The target is the ferredoxin subunit of a non-heme iron oxygenase from Alphaproteobacteria, and the binder is a 70-residue helical miniprotein.

Target sequence: MALTGNWVRVAAIDEIAAGSALGVTVGDLNLAIYHLDDGRVFCTDNICTHAFALLTDGWMEGTTIECPLHAGQFDVCTGKGLGAPIEEDLKSFPVRVEGGEIMVEIAN

Starting binder: QSERERRRMFLKGMRLYLKRRPDMSEEEIEETMREAERIVEGLSSEQIDRVAEFYRRNGSLDGFEEEYLQ

A model of the two together, with the target as the first chain:
Amino acid sequence: MALTGNWVRVAAIDEIAAGSALGVTVGDLNLAIYHLDDGRVFCTDNICTHAFALLTDGWMEGTTIECPLHAGQFDVCTGKGLGAPIEEDLKSFPVRVEGGEIMVEIAN
Amino acid sequence: QSERERRRMFLKGMRLYLKRRPDMSEEEIEETMREAERIVEGLSSEQIDRVAEFYRRNGSLDGFEEEYLQ
Repeated sequence: MALTGNWVRVAAIDEIAAGSALGVTVGDLNLAIYHLDDGRVFCTDNICTHAFALLTDGWMEGTTIECPLHAGQFDVCTGKGLGAPIEEDLKSFPVRVEGGEIMVEIAN
Repeated sequence: QSERERRRMFLKGMRLYLKRRPDMSEEEIEETMREAERIVEGLSSEQIDRVAEFYRRNGSLDGFEEEYLQ
């Protein structure tokens, strides 16, 4: 049957330079969209699980995003925290890139 | 980044986090944010982390100043 998930168009891929990330709001969610140097695109919650800062205000290198408040780090591909002080992983969201548009699946 | 900017980043993220809670009215969110603003006003980035951890554990800022400052 048709698309059964809640897929939402969140940005055009060319709005996000390779090696950069963009914060977007979808309903009550604030999401981080990561555009990696190798062209892959990922999405996680944008709110750091350690402190409430937005990850897109921080620094990305390779597949690692660093929170701007105190250097907590996550793997953007999985949302996994990469050590102290992080104790909780980010929620990650499925992504598709179709015709230059980034689509994210918001599940209930 | 300056400590002032770091406090702004924290408060911005906290407000977005609170908006996700289905059990909080806008009035409760604003009251919580006013309390958060007062608490973080002199804090360093490391001290702000303790506010975030406390809130995630307890669902409230009640008691933070007693535990952290004493």

The site is made mostly of target loops, one running from Ile47 to Leu54 and another holding Pro68, Leu69 and His70. It offers hydrophobic side chains such as Phe52 alongside histidines and exposed backbone groups. The binder meets it with its first and third helices, and all mutations are in the binder. Every structure and binding outcome here is a prediction, with no measurement behind it.

## Mutant 1: positions 16, 19 and 51

With threonine in place of Leu16, arginine in place of Lys19 and isoleucine in place of Val51, the design is a poorer predicted binder. In the starting design, Leu16 rests against the target's Asn30 and Leu54, Lys19 grazes its Asp28, and Val51 has no lasting contact with it. The mutant cannot be placed reliably, so contacts do not explain the loss. The starting design stays.

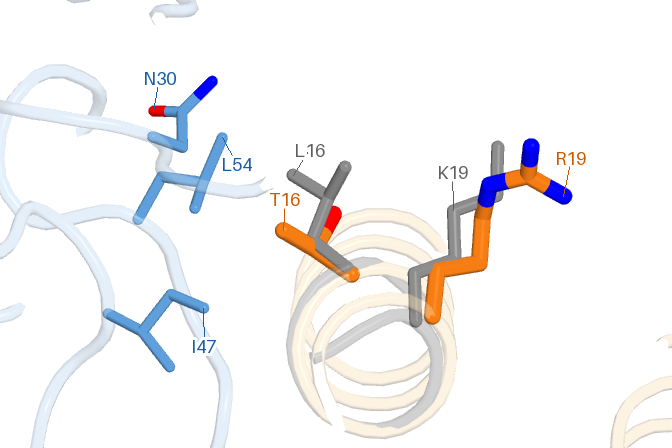
Threonine at 16 and arginine at 19, laid onto the earlier design's pose near target Asn30, Ile47 and Leu54, with old side chains gray, new ones orange and target residues blue. Dashes in these pictures mark polar contacts in a single prediction; only those that persist from model to model count as bonds in the text.

## Mutant 2: positions 10 and 53

Alanine in place of Phe10 and lysine in place of Glu53 leave predicted binding about unchanged. The phenylalanine lies against the target's Phe52, whereas alanine only brushes Phe52 and Leu69. Position 53 skims the target's His50 with either charge. The binder's ring at 10 therefore seems dispensable here, but neither mutation is kept.

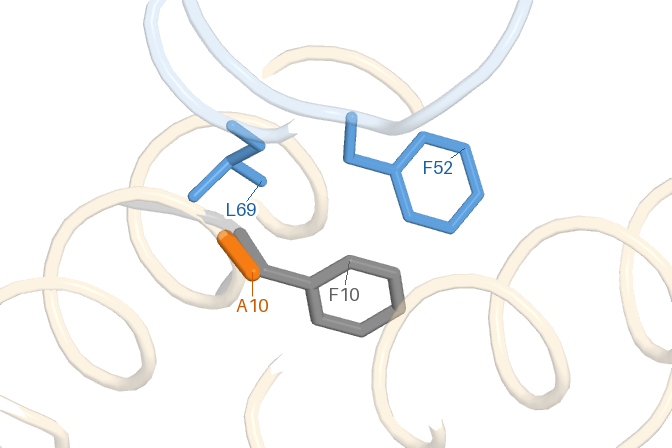
Alanine in place of Phe10, with target Phe52 and Leu69.

## Mutant 3: position 17

Threonine in place of Tyr17 is predicted to destabilize the complex. The tyrosine sits against the target's Phe52, and without it the binder finds no dependable placement. A short, branched side chain probably cannot cover the same surface. Tyr17 stays.

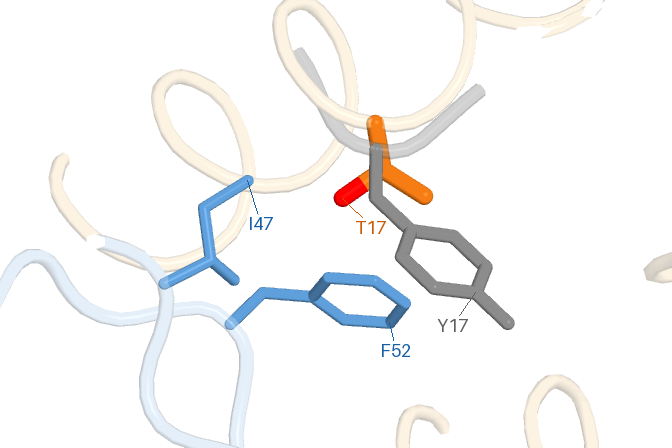
Threonine in place of Tyr17, with target Ile47 and Phe52.

## Mutant 4: position 14

Arginine in place of Met14 is expected to give a much weaker binder. Methionine is another first-helix residue touching the target's Phe52, and the mutant's position on the target is uncertain. A flexible, nonpolar chain plausibly suits this spot better than a charge that needs water or a polar partner. The mutation is dropped.

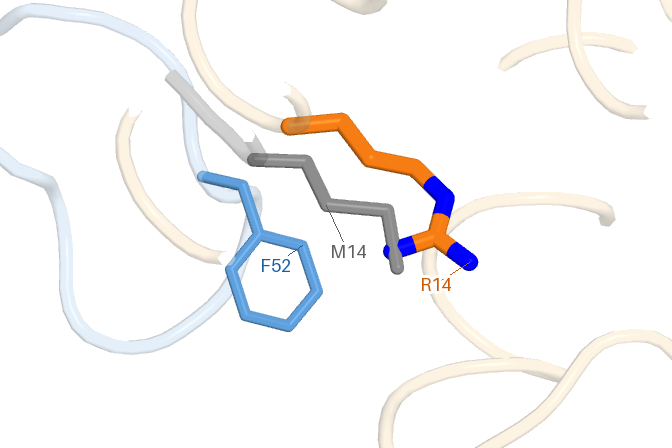
Arginine in place of Met14, with target Phe52.

## Mutant 5: position 49

Alanine in place of Asp49 is predicted to stabilize the complex. On the third helix, the aspartate presses against the target's His50 and His70 and hydrogen bonds to both, while alanine only lightly meets them and Ala51. The binder's Arg6 also loses its hydrogen bonds to the backbone of target Pro68 and Leu69.

The contacts alone do not explain the gain. One possibility is that stripping water from the carboxylate costs more than its bonds repay, and alanine also favors a helix. This becomes the best design so far.

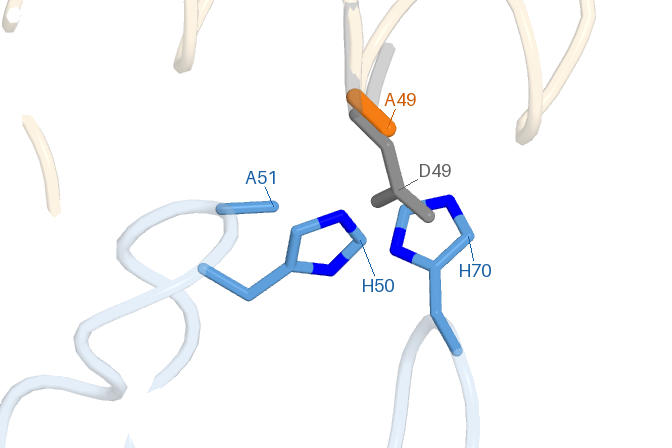
Alanine in place of Asp49, with target His50, Ala51 and His70.

## Mutant 6: position 17

With glycine in place of Tyr17, the design is predicted to bind more weakly. The position loses the target's Phe52 and scarcely reaches its Ile47. The binder's Tyr55 comes against Phe52, but its Arg56 loses that ring and a hydrogen bond to the target's His50 backbone. As with threonine, the missing aromatic surface is a likely cause, and glycine may also loosen the helix. Tyr17 is retained.

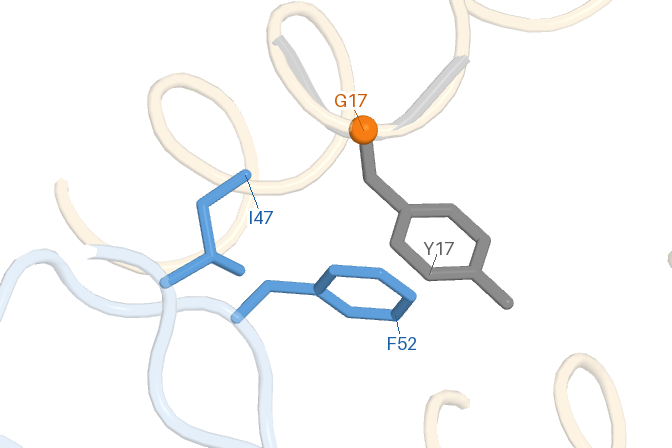
Glycine in place of Tyr17, with target Ile47 and Phe52.

## Mutant 7: positions 20 and 45

Glutamine in place of Arg20 and asparagine in place of Ser45 make a far better predicted binder. Arginine forms a salt bridge with the target's Asp45 and leans on its Ile47. Glutamine instead lies against target Leu29 and hydrogen bonds to the Asn30 backbone. Serine bonds to the target's His70 through its own backbone. Asparagine keeps that bond, settles against His70, and adds hydrogen bonds to it and to the Leu69 backbone.

Elsewhere, the binder's Tyr17 gains contact with target Ile47, its Glu53 meets His50, and its Arg56 bonds to the Cys48 backbone. Amides can both donate and accept hydrogen bonds, which may suit these exposed backbone groups. The credit cannot be divided, and both mutations are carried forward.

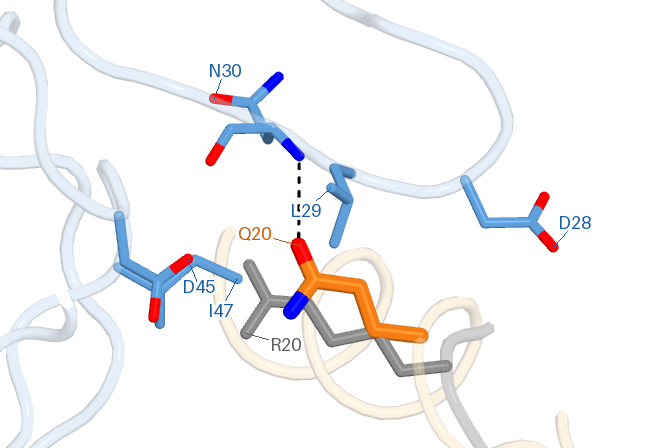
Glutamine in place of Arg20, with target Asp28, Leu29, Asn30, Asp45 and Ile47.

## Mutant 8: positions 13 and 49

Phenylalanine in place of Gly13, together with threonine in place of Ala49, is predicted to destabilize the complex severely. In the best design so far, Gly13 is just within reach of the target's Ile47, Phe52 and Leu54, and Ala49 rests on its His70. No reliable arrangement emerges for the mutant. Either larger side chain could crowd the interface, and both are discarded.

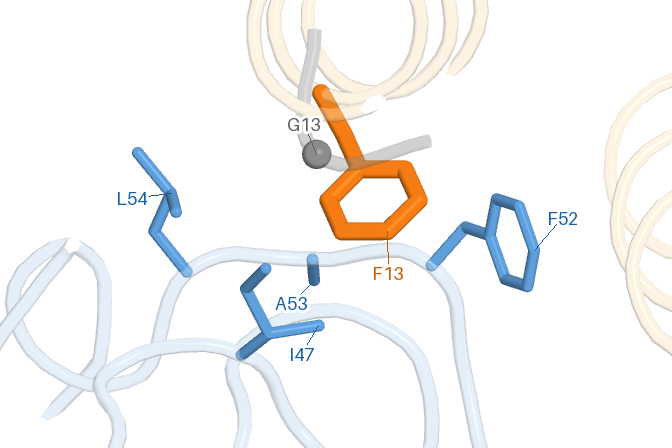
Phenylalanine in place of Gly13, with target Ile47, Phe52, Ala53 and Leu54.

## Mutant 9: positions 14 and 45

With valine in place of Met14 and proline in place of Asn45, the design is predicted to bind much more weakly. Valine still meets the target's Phe52. Proline, which has neither a polar side chain nor a backbone NH, loses all the hydrogen bonds to target Leu69 and His70.

The binder's Met9, Tyr17 and Glu53 also slip off target Leu69, Ile47 and His50 respectively, though its Arg56 gains His50. Proline looks the likelier cause, but is not tested alone. Neither mutation is kept.

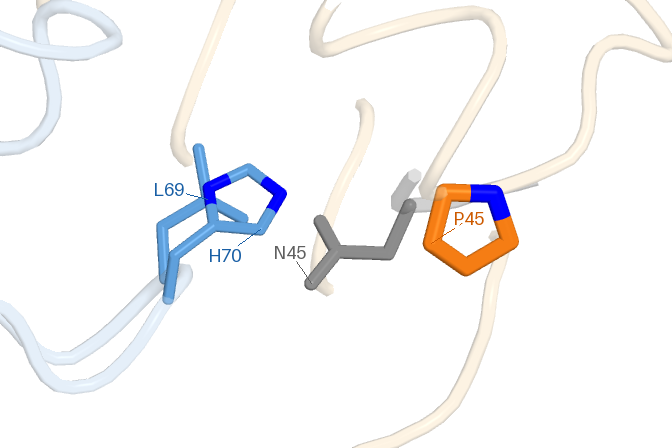
Proline in place of Asn45, with target Leu69 and His70.

## Mutant 10: positions 13, 29 and 48

Alanine in place of Gly13, valine in place of Ile29 and leucine in place of Ile48 are expected to give a stronger binder. Where glycine makes only glancing contact, alanine's methyl group nestles against the target's Phe52, Ala53 and Leu54. The binder's Phe10 gains target Leu69 and its Tyr55 gains Phe52, while its Glu53 lets go of His50.

Filling a small gap and steadying the first helix is a reasonable explanation. Positions 29 and 48 have no lasting target contact, but could contribute through the binder's fold. All three mutations join the best design so far.

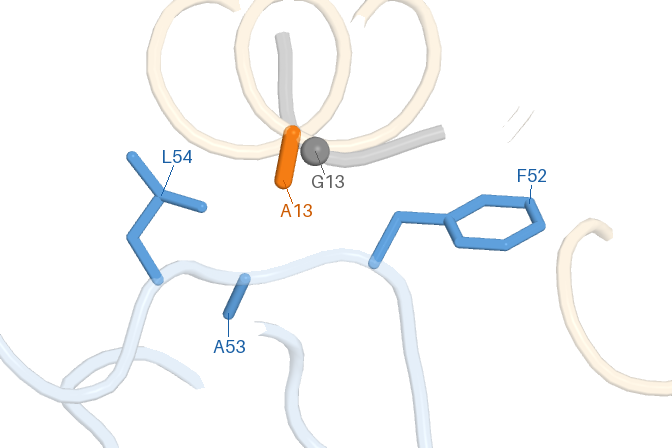
Alanine in place of Gly13, with target Phe52, Ala53 and Leu54.

## Mutant 11: positions 9 and 56

Glutamine in place of Met9 and glycine in place of Arg56 yield a far poorer predicted binder. Methionine covers the target's Pro68 and Leu69, whereas glutamine lies against its Asp57. Arginine bonds to the backbone of target Cys48 and Thr49 and lies along Thr49 and Phe52, all of which glycine gives up. The binder's Asn45 also loses its side-chain bonds to target Leu69 and His70. With both helices disturbed, neither mutation can be singled out, and both are dropped.

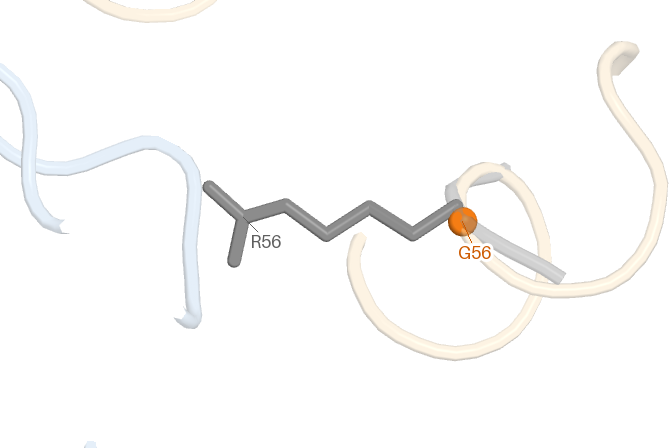
Glycine in place of Arg56, with the old binder laid onto the new pose and no target residue close enough to draw.

## Mutant 12: positions 16 and 51

Threonine in place of Leu16 and leucine in place of Val51 make little difference to predicted binding. Threonine preserves the contacts with target Asn30 and Leu54 and adds Ile47, while position 51 still has no steady target contact. The loss in mutant 1 may thus reflect its other mutations or the earlier background. The best design so far is unchanged.

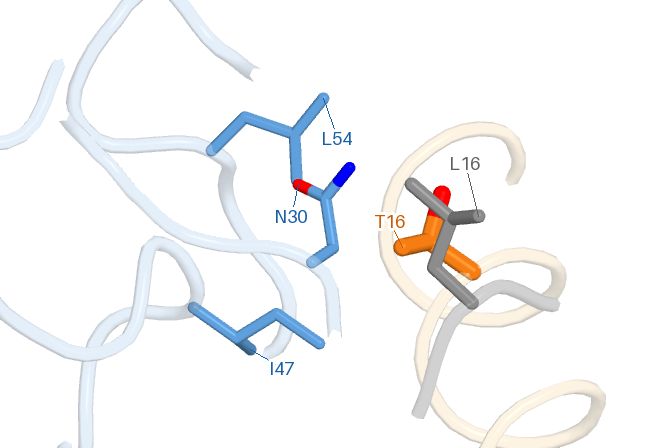
Threonine in place of Leu16, with target Asn30, Ile47 and Leu54.

## Mutant 13: position 1

With proline in place of Gln1, the design is predicted to bind about as tightly as before. Neither residue makes lasting contact with the target from this loop at the binder's tip, which fits the neutral result. Gln1 stays.

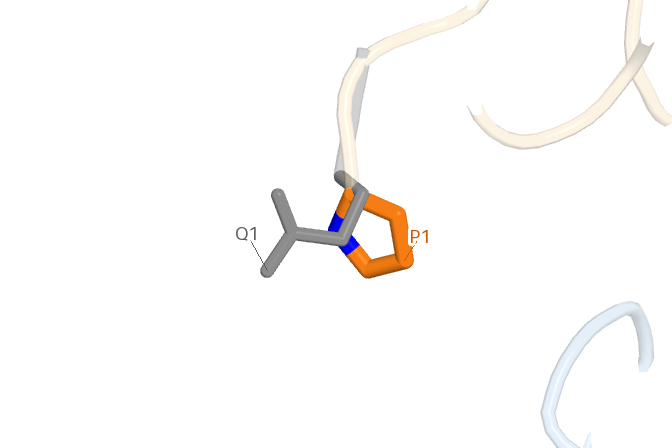
Proline in place of Gln1, with no target residue close enough to draw.

## Mutant 14: positions 12 and 45

Arginine in place of Lys12 and glutamine in place of Asn45 are predicted to destabilize the complex. Arginine keeps lysine's salt bridge with the target's Asp57 but loses its contact with Leu54. Glutamine touches target Leu69 and His70 and keeps the bonds that involve backbone, but loses the side-chain hydrogen bond to His70. The binder's Met9 also leaves target Leu69. These similar replacements suggest that length and shape matter at one or both positions. Neither is adopted.

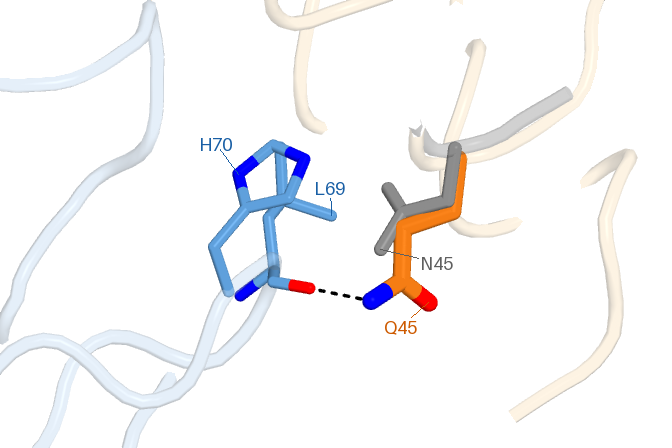
Glutamine in place of Asn45, with target Leu69 and His70.

## Mutant 15: positions 1, 16 and 50

Proline in place of Gln1, threonine in place of Leu16 and leucine in place of Arg50 leave the predicted stability of the complex much the same. Proline just grazes the target's Pro68, and threonine again meets its Asn30, Ile47 and Leu54. Leucine gives up only arginine's faint contact with target His50. These positions appear tolerant, and no mutation is carried forward.

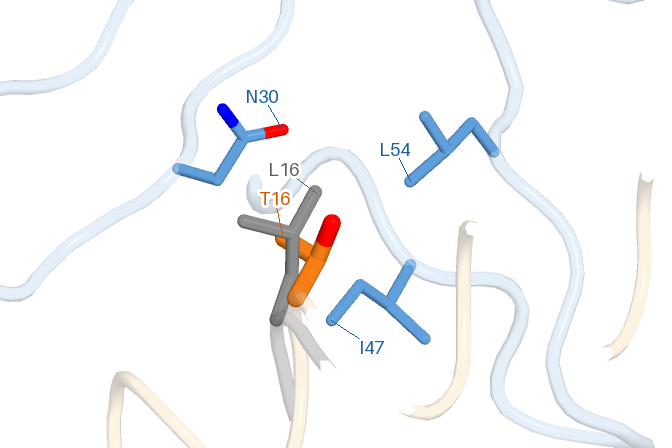
Threonine in place of Leu16, with target Asn30, Ile47 and Leu54.

## Mutant 16: position 13

With arginine in place of Ala13, the design is expected to be a much weaker binder. Alanine fits closely against the target's Phe52, Ala53 and Leu54, and the mutant cannot be positioned with any certainty. Read alongside the phenylalanine in mutant 8, this suggests room for a methyl group but not for a bulky side chain. Ala13 stays.

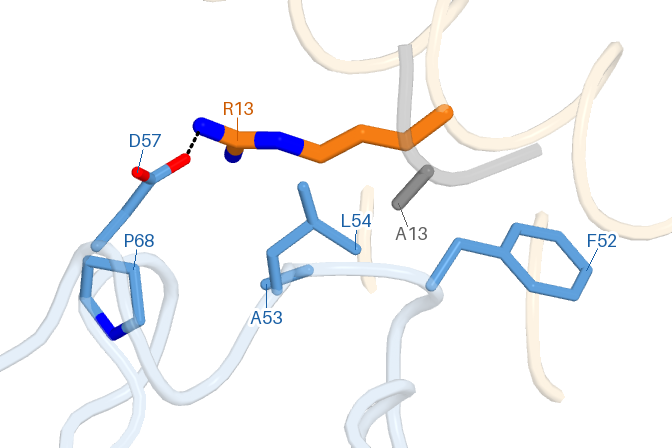
Arginine in place of Ala13, with target Phe52, Ala53, Leu54, Asp57 and Pro68.

## Mutant 17: positions 17 and 46

Serine in place of Tyr17 and glutamine in place of Glu46 give a design predicted to bind far more weakly. Serine still touches the target's Phe52 but loses Ile47, while position 46 skims its His70 either way. The binder's Arg56 leaves target Phe52 and gains a bond to the His50 backbone. The earlier threonine and glycine results point to the lost tyrosine as the likely cause. Both mutations are dropped.

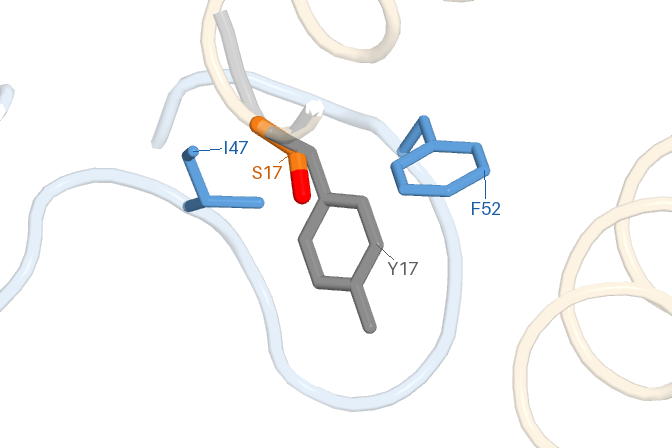
Serine in place of Tyr17, with target Ile47 and Phe52.

## The overall best design

Mutant 10 is the best overall and a far better predicted binder than the start, with a confidently modelled interface. It carries the mutations to Ala13, Gln20, Val29, Asn45, Leu48 and Ala49.

Final binder: QSERERRRMFLKAMRLYLKQRPDMSEEEVEETMREAERIVEGLSNEQLARVAEFYRRNGSLDGFEEEYLQ

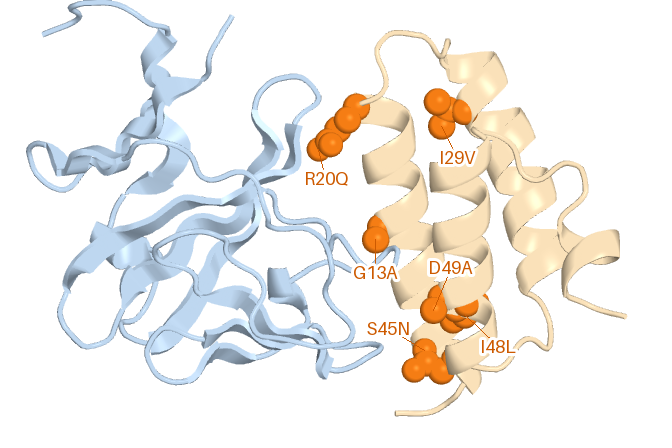
The final complex, with the target pale blue, the binder pale orange and side chains that differ from the start as orange spheres.

## What this target wants

The predictions favor a largely nonpolar collar around the target's Phe52, formed by the binder's Phe10, Ala13, Met14, Tyr17, Ala52, Tyr55 and Arg56. They favor a large side chain such as tyrosine at 17, methionine over arginine at 14, and alanine at 13.

Around this core, they favor asparagine at binder position 45 for the target's Leu69 and His70, glutamine at 20 for its Asn30 backbone, and alanine over aspartate at 49 beside its histidines. The binder's Met9 on target Pro68 and Leu69, Lys12 at Asp57, and Arg56 at the Cys48 and Thr49 backbone also look worth keeping. Evidence for positions 9, 12, 20, 45 and 56 comes only from combined mutations.

Binder positions 1, 10, 16, 50 and 53 each tolerate a change in at least one background. The predictions argue against bulk at 13, arginine at 14, small residues at 17 and probably proline at 45, and against assuming that every hydrogen bond or salt bridge must be preserved.